# Seventeen residue positions' worth of questions: a minibinder on ribosomal protein uS8Please disregard the title line above, which is wrong; the document starts here.

# Residue replacements in a minibinder against ribosomal protein uS8

The target is small ribosomal subunit protein uS8 from a candidate-phylum bacterium, possibly one domain of it.

Target sequence: MLITDPVADTLIRIKNGYLASKSEVVIPYSAFKYEIVKVLKQFKFIEDLKKTEHQGKPVLRVHLYDKKKKKFTDLRQISKPGCRVYVGKKKIPYVREGYGICLISTPKGVMTGEEARRKGLGGELLAEVW

Starting minibinder, 67 residues: GMERLLRQFLGSEEAYQQFLKQFEKMDRFFDENEELSDEEEFRMFEETFRAFLGDKYEEFEEAMDNQ

Modelled complex:
Amino acid sequence: MLITDPVADTLIRIKNGYLASKSEVVIPYSAFKYEIVKVLKQFKFIEDLKKTEHQGKPVLRVHLYDKKKKKFTDLRQISKPGCRVYVGKKKIPYVREGYGICLISTPKGVMTGEEARRKGLGGELLAEVW
Amino acid sequence: GMERLLRQFLGSEEAYQQFLKQFEKMDRFFDENEELSDEEEFRMFEETFRAFLGDKYEEFEEAMDNQ
Repeated sequence: MLITDPVADTLIRIKNGYLASKSEVVIPYSAFKYEIVKVLKQFKFIEDLKKTEHQGKPVLRVHLYDKKKKKFTDLRQISKPGCRVYVGKKKIPYVREGYGICLISTPKGVMTGEEARRKGLGGELLAEVW
Repeated sequence: GMERLLRQFLGSEEAYQQFLKQFEKMDRFFDENEELSDEEEFRMFEETFRAFLGDKYEEFEEAMDNQ
């Protein structure tokens, strides 16, 4: 048993939820996954999130927009187990000419590429979302 | 994410702040040396993590993978 890719676990569940027209997806909780989903909410790729319990274990309940309102189109994972991608601030990509975001894990937290650039920080490129 | 694990593995706010200073210095170095390859930049990131984490580096990397 090996779950070695929490970024994929989080993002793919959200993508699959949208593809299936679900109103909600449930993701096993971790602080890292929570950081990722908070950025997605801030940039309106998901409608809301709540930390709750299921059978005594913490979970993230992610509320998705219905298909007429959703901003989300797709995502691309960048850093993967065994193939990590670190960049300095100048190599942080611009996603879809500014219509999307890039998620980057920095020593000061998970944030968008734009915020990281503004703070003068590089880090680990997690994914692009548009 | 990385912040929480860095604070955990470095063991003090002082050590974490010193890491941040070095991390930011490394980023300025990349700005001044744009000819560095992606592999060279990756090695410098890795060297910075190893310098501060020492014997704990491999455990830190596993913790990063299993968040």

All structures and binding outcomes described here are computed, not measured, and whether any of these designs really binds is unknown.

1. The first variant is Q67L, at the binder's C-terminal end. It is far less likely to bind, by the model, and the starting design stays the best so far. Gln67 makes a backbone hydrogen bond to the target's Ser30 and packs against its Phe32. With Leu67 the model no longer places this residue with confidence. Leucine also has a backbone and can pack, so the contacts alone don't explain so large a drop.

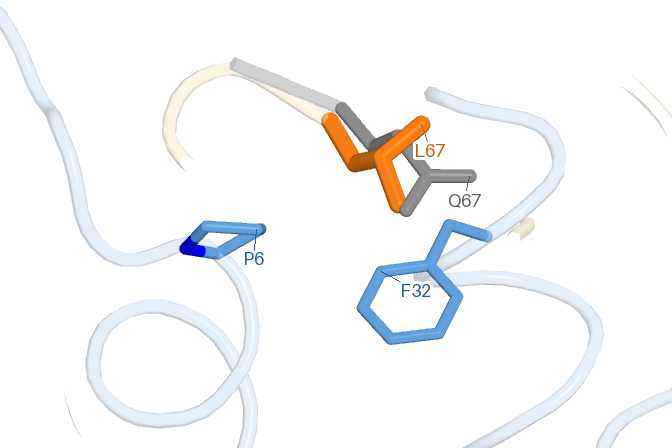
Close-up of Q67L, with the old side chain in gray, the new one in orange and the target's Pro6 and Phe32 in blue. In every panel, a dashed line is a polar contact in that particular model; the description keeps to bonds found in a majority of the models.

2. The next variant is L6T, in the binder's first helix. The modelled interaction gets weaker, and the replacement is dropped. Leu6 packs against the target's Pro107, whereas Thr6 keeps no steady contact with the target. Binder Met2 picks up Tyr86 and Ser105, but this does not make up the loss. Threonine is shorter and more polar than leucine, which probably suits a proline surface less well.

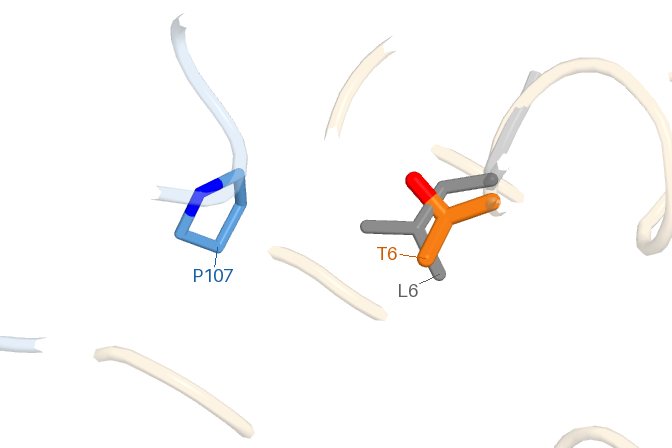
Close-up of L6T beside the target's Pro107.

3. Also in the first helix is M2Y. By the model this variant is far less likely to bind, so Met2 stays. Met2 packs against the target's Thr106 and Pro107; Tyr2 has no reliably predicted position. A bulky, rigid ring may be harder to fit here than methionine's slim, flexible chain.

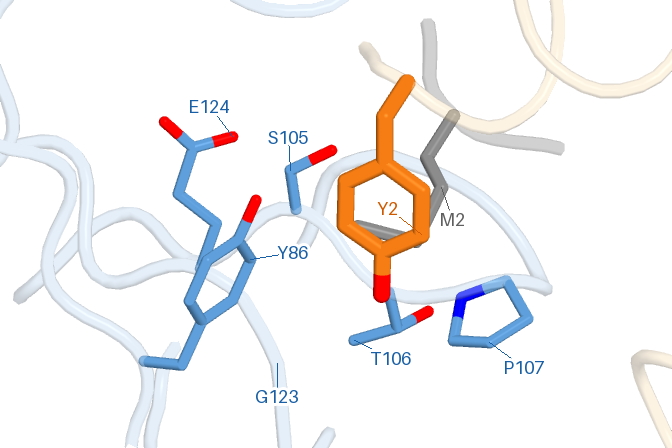
Close-up of M2Y with the target's Tyr86, Ser105, Thr106, Pro107, Gly123 and Glu124.

4. F42D changes the third helix. The variant is less likely to bind, by the model, and is not carried forward. Phe42 packs on the target's Tyr86. Asp42 instead uses its side chain for a hydrogen bond to the backbone of Tyr86. One polar contact seems a poor exchange for ring packing, perhaps because the aspartate's charge is costly to bury.

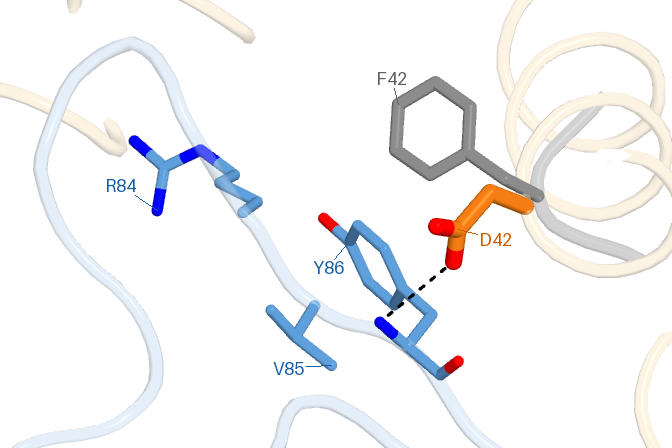
Close-up of F42D with the target's Arg84, Val85 and Tyr86.

5. In the second helix, the replacement is F23H. The modelled interaction becomes much weaker, and Phe23 is retained. Phe23 packs against the target's Pro107 and Gly122, while the model cannot settle where His23 goes. Histidine is aromatic too, but smaller and more polar, so it is likely a weaker partner for this nonpolar patch.

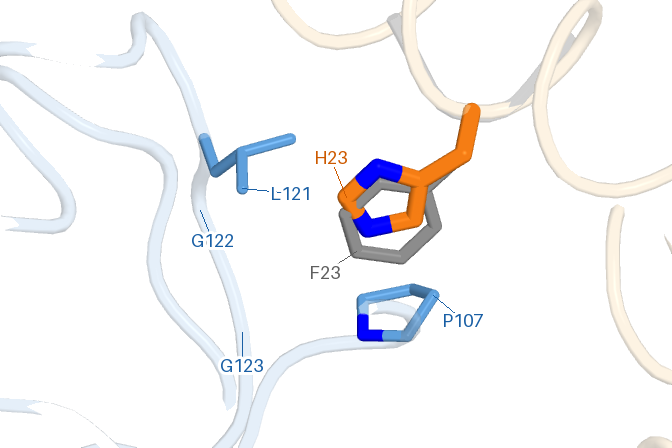
Close-up of F23H with the target's Pro107, Leu121, Gly122 and Gly123.

6. G1K alters the binder's first residue, in a loop. It is much less likely to bind, by the model, and the best design so far is unchanged. Gly1 makes a backbone hydrogen bond to the target's Glu35; the placement of Lys1 is uncertain. Lysine's charge is opposite to that of Glu35, so charge does not account for the result. The added bulk may.

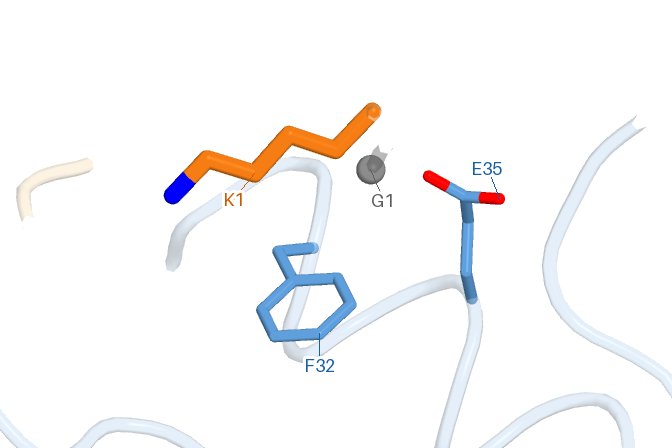
Close-up of G1K with the target's Phe32 and Glu35.

7. L20I is a change of shape within the second helix. The model sees about the same likelihood of binding, and Leu20 is kept. Both side chains pack against the target's Pro107 and Lys108. The two are equally large and equally nonpolar, which may be why the swap matters so little.

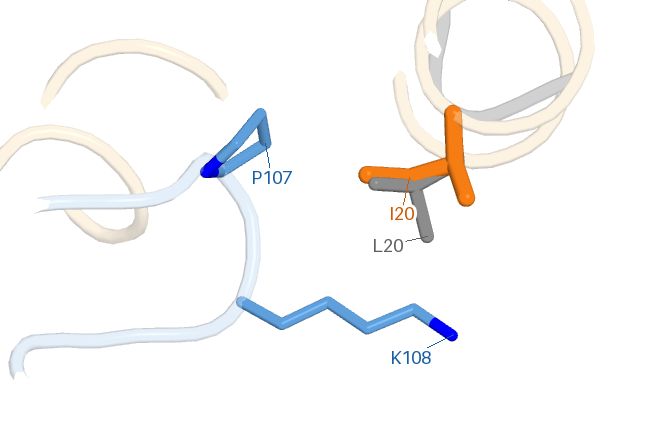
Close-up of L20I with the target's Pro107 and Lys108.

8. F49Y adds a single hydroxyl group in the third helix. The variant is far less likely to bind, by the model, and Phe49 remains. Phe49 packs on the target's Tyr86, but Tyr49 is not placed with any confidence. The ring itself is preserved, so the likeliest culprit is the extra polar group, which may not be tolerated here.

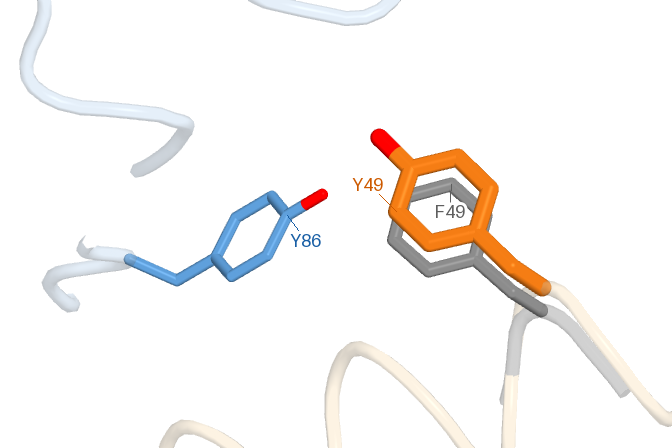
Close-up of F49Y beside the target's Tyr86.

9. L36W puts a large aromatic side chain in the loop before the third helix. The modelled interaction weakens, and Leu36 stays. The backbone hydrogen bond from residue 36 to the target's Lys91 survives. Nearby, binder Asp27 trades Lys89 for Leu121, and Glu41 gains packing on Val87 and a side-chain hydrogen bond to the backbone of Gly88. These contacts do not explain the decline; tryptophan's bulk is a possible cause.

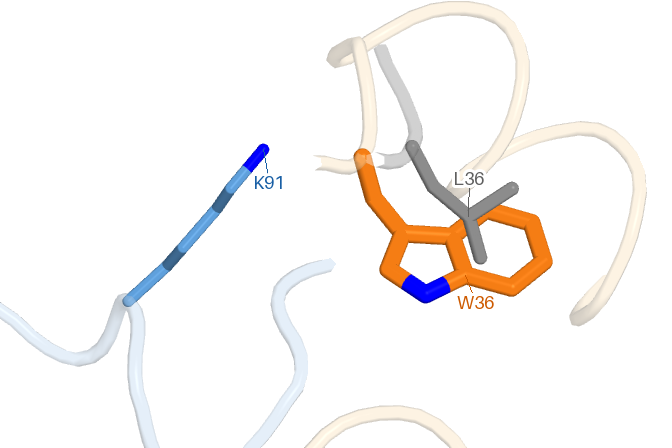
Close-up of L36W beside the target's Lys91.

10. D27M replaces an acid in the second helix. This variant is more likely to bind, by the model, and becomes the best design so far. Asp27 packs on the target's Gly88 and Lys89, and its side chain hydrogen-bonds to the backbones of Lys89 and Gly122. Met27 makes only light contact with Gly88, Gly120, Leu121 and Gly122, while binder Phe45 gains packing on Gly123. The contact changes are mixed, but an uncharged side chain may suit this glycine-rich surface better.

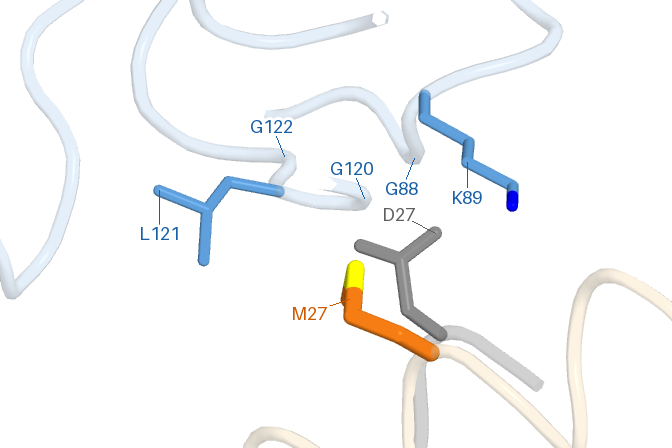
Close-up of D27M with the target's Gly88, Lys89, Gly120, Leu121 and Gly122.

11. With Met27 in place, F42N returns to the third helix. Its predicted binding is about the same, so Phe42 is kept. Phe42 now packs on the target's Arg84 and Tyr86. Asn42 still packs on Tyr86, and its side chain hydrogen-bonds to the backbones of both residues. Unlike aspartate, asparagine is neutral, which may help it stand in for the ring.

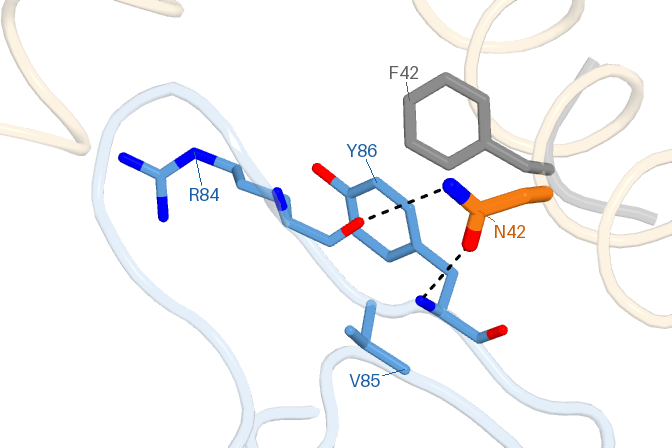
Close-up of F42N with the target's Arg84, Val85 and Tyr86.

12. L20Q makes the second helix more polar. By the model, the variant is far less likely to bind, and it is set aside. Leu20 packs on the target's Pro107 and Lys108, which Gln20 meets only lightly. Elsewhere, binder Phe42 loses Arg84 and Phe45 loses Gly123, though Asp31 gains Lys89. Glutamine's polar amide is probably a poor substitute for a nonpolar side chain here.

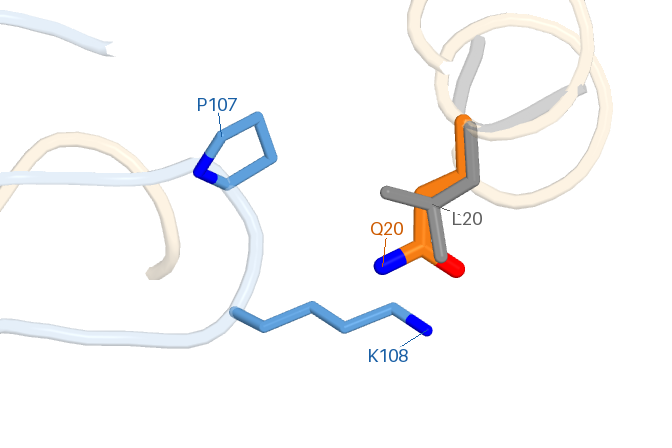
Close-up of L20Q with the target's Pro107 and Lys108.

13. F19Y adds a hydroxyl group in the second helix. The modelled interaction gets stronger, and Tyr19 joins Met27 in the best design so far. Both Phe19 and Tyr19 pack against the target's Pro107. The salt bridge between binder Glu24 and the target's Lys108 is no longer seen. Nothing in these contacts explains the gain.

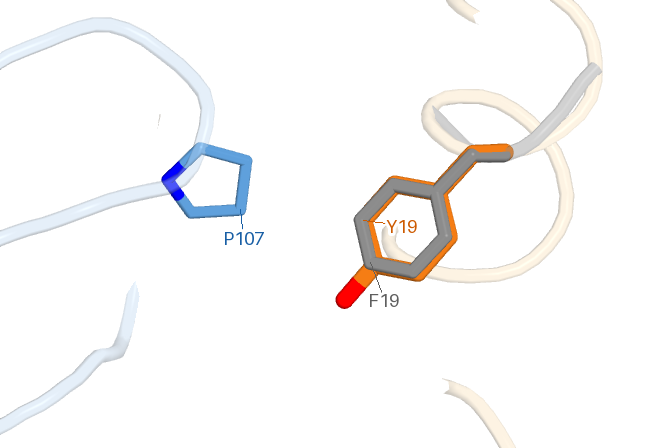
Close-up of F19Y beside the target's Pro107.

14. F45V trims a side chain in the third helix. The variant is much less likely to bind, by the model, and Phe45 stays. Phe45 packs on the target's Tyr86, Val87 and Gly123; Val45 keeps only Tyr86. Binder Met2 also loses Tyr86 and its backbone hydrogen bond to Ser105, and Tyr19 loses Pro107. New packing by Leu20 on Pro107, Met27 on Gly122 and Phe30 on Val87 does not compensate. Valine is probably too small to span this site.

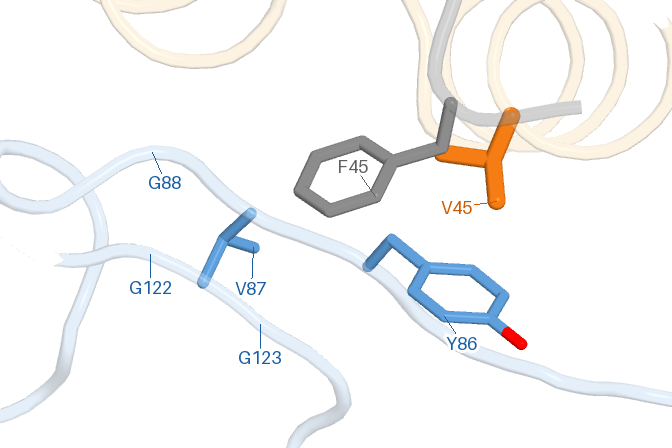
Close-up of F45V with the target's Tyr86, Val87, Gly88, Gly122 and Gly123.

15. E41I removes another acid, this time in the third helix. The variant is more likely to bind, by the model, and Ile41 is carried forward with Met27 and Tyr19. Glu41 packs on the target's Lys91, forms a salt bridge with it, and hydrogen-bonds through its side chain to the backbone of Gly88. Ile41 gives up both polar links but packs on Tyr86, Val87 and Lys91. Binder Phe23 loses Leu121. The broader nonpolar contact may outweigh the lost charge pairing.

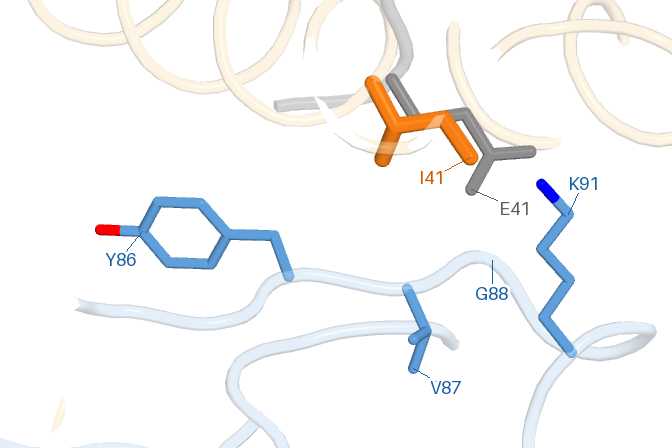
Close-up of E41I with the target's Tyr86, Val87, Gly88 and Lys91.

16. F45V is tried again, now beside Ile41. The modelled interaction is again much weaker, and Phe45 remains. Val45 keeps Tyr86 but loses the target's Val87 and Gly123. Binder Met2 again loses Tyr86 and its backbone bond to Ser105, and Arg4 loses Ala31. Gains at Glu24 (a salt bridge with Lys108), Met27 (packing on Gly122) and Asp31 (a side-chain hydrogen bond to the backbone of Lys89) do not offset this. Ile41's added nonpolar surface evidently does not replace the missing ring.

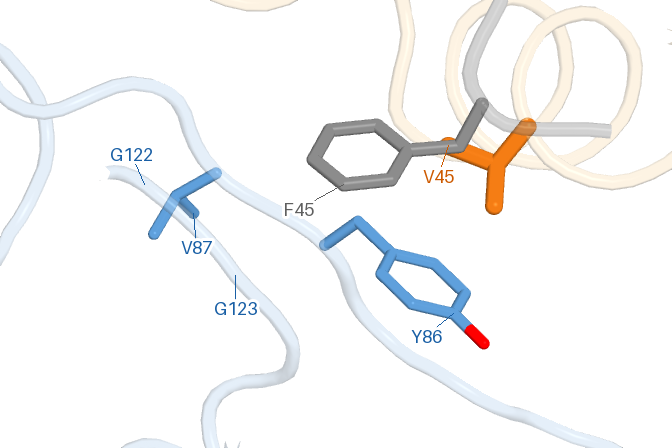
Close-up of F45V, in the design carrying Ile41, with the target's Tyr86, Val87, Gly122 and Gly123.

17. E61A strips the charge from a residue in the fourth helix. The predicted likelihood of binding hardly moves, and Glu61 is kept. Glu61 forms a salt bridge with the target's Arg84 and a backbone hydrogen bond to it; Ala61 retains only the latter. Binder Asp65 also pairs with Arg84 in the best design so far, which may make Glu61's charge dispensable.

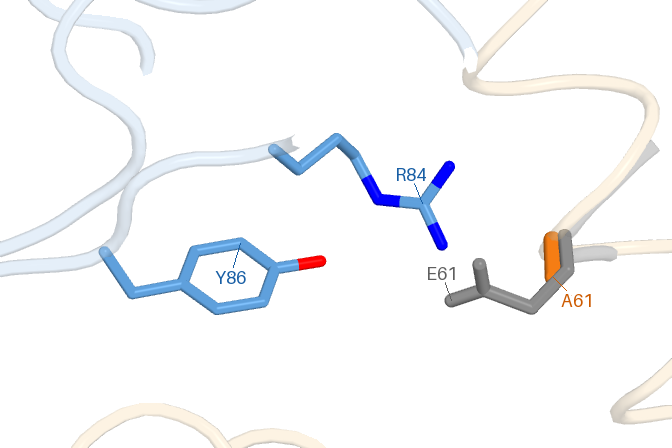
Close-up of E61A with the target's Arg84 and Tyr86.

The overall best design carries D27M, F19Y and E41I, and by the model it is far more likely to bind than the starting design: GMERLLRQFLGSEEAYQQYLKQFEKMMRFFDENEELSDEEIFRMFEETFRAFLGDKYEEFEEAMDNQ

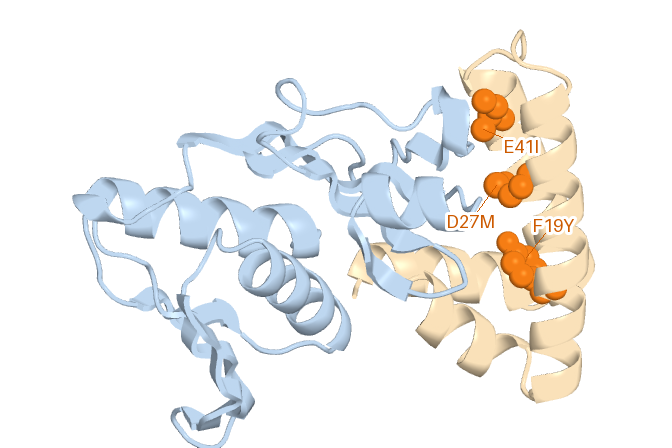
The whole final complex, with the target in pale blue, the binder in pale orange and the side chains that differ from the start as orange spheres.

What the predictions favor on this target is a largely nonpolar binder face with a few well-placed polar contacts. Around the target's Pro107, they favor Leu6, Phe23 and a nonpolar aliphatic side chain at position 20, where leucine and isoleucine do equally well and glutamine does not. Met2 is preferred to tyrosine. Position 19 gains from tyrosine, for reasons the contacts leave open.

Along the target's Tyr86 and Val87, Phe45 is strongly preferred to the smaller valine, with or without Ile41. Phe49 should stay free of a hydroxyl group. Position 42 accepts phenylalanine or asparagine about equally, while aspartate looks worse, though it was tried before Met27 was present.

The target's lysines and arginine invite acidic partners, but the predictions do not favor an acid everywhere. Ile41 does better than glutamate beside Lys91, Met27 does better than aspartate near the glycines, and Glu61 can lose its charge at little cost. Asp31, Glu34, Asp38 and Asp65 do form modelled salt bridges, but none was replaced, so their worth is untested.

At the edges, the predictions favor keeping Gly1 and Gln67 and avoiding tryptophan at position 36. A backbone hydrogen bond there does not make the side chain a free choice.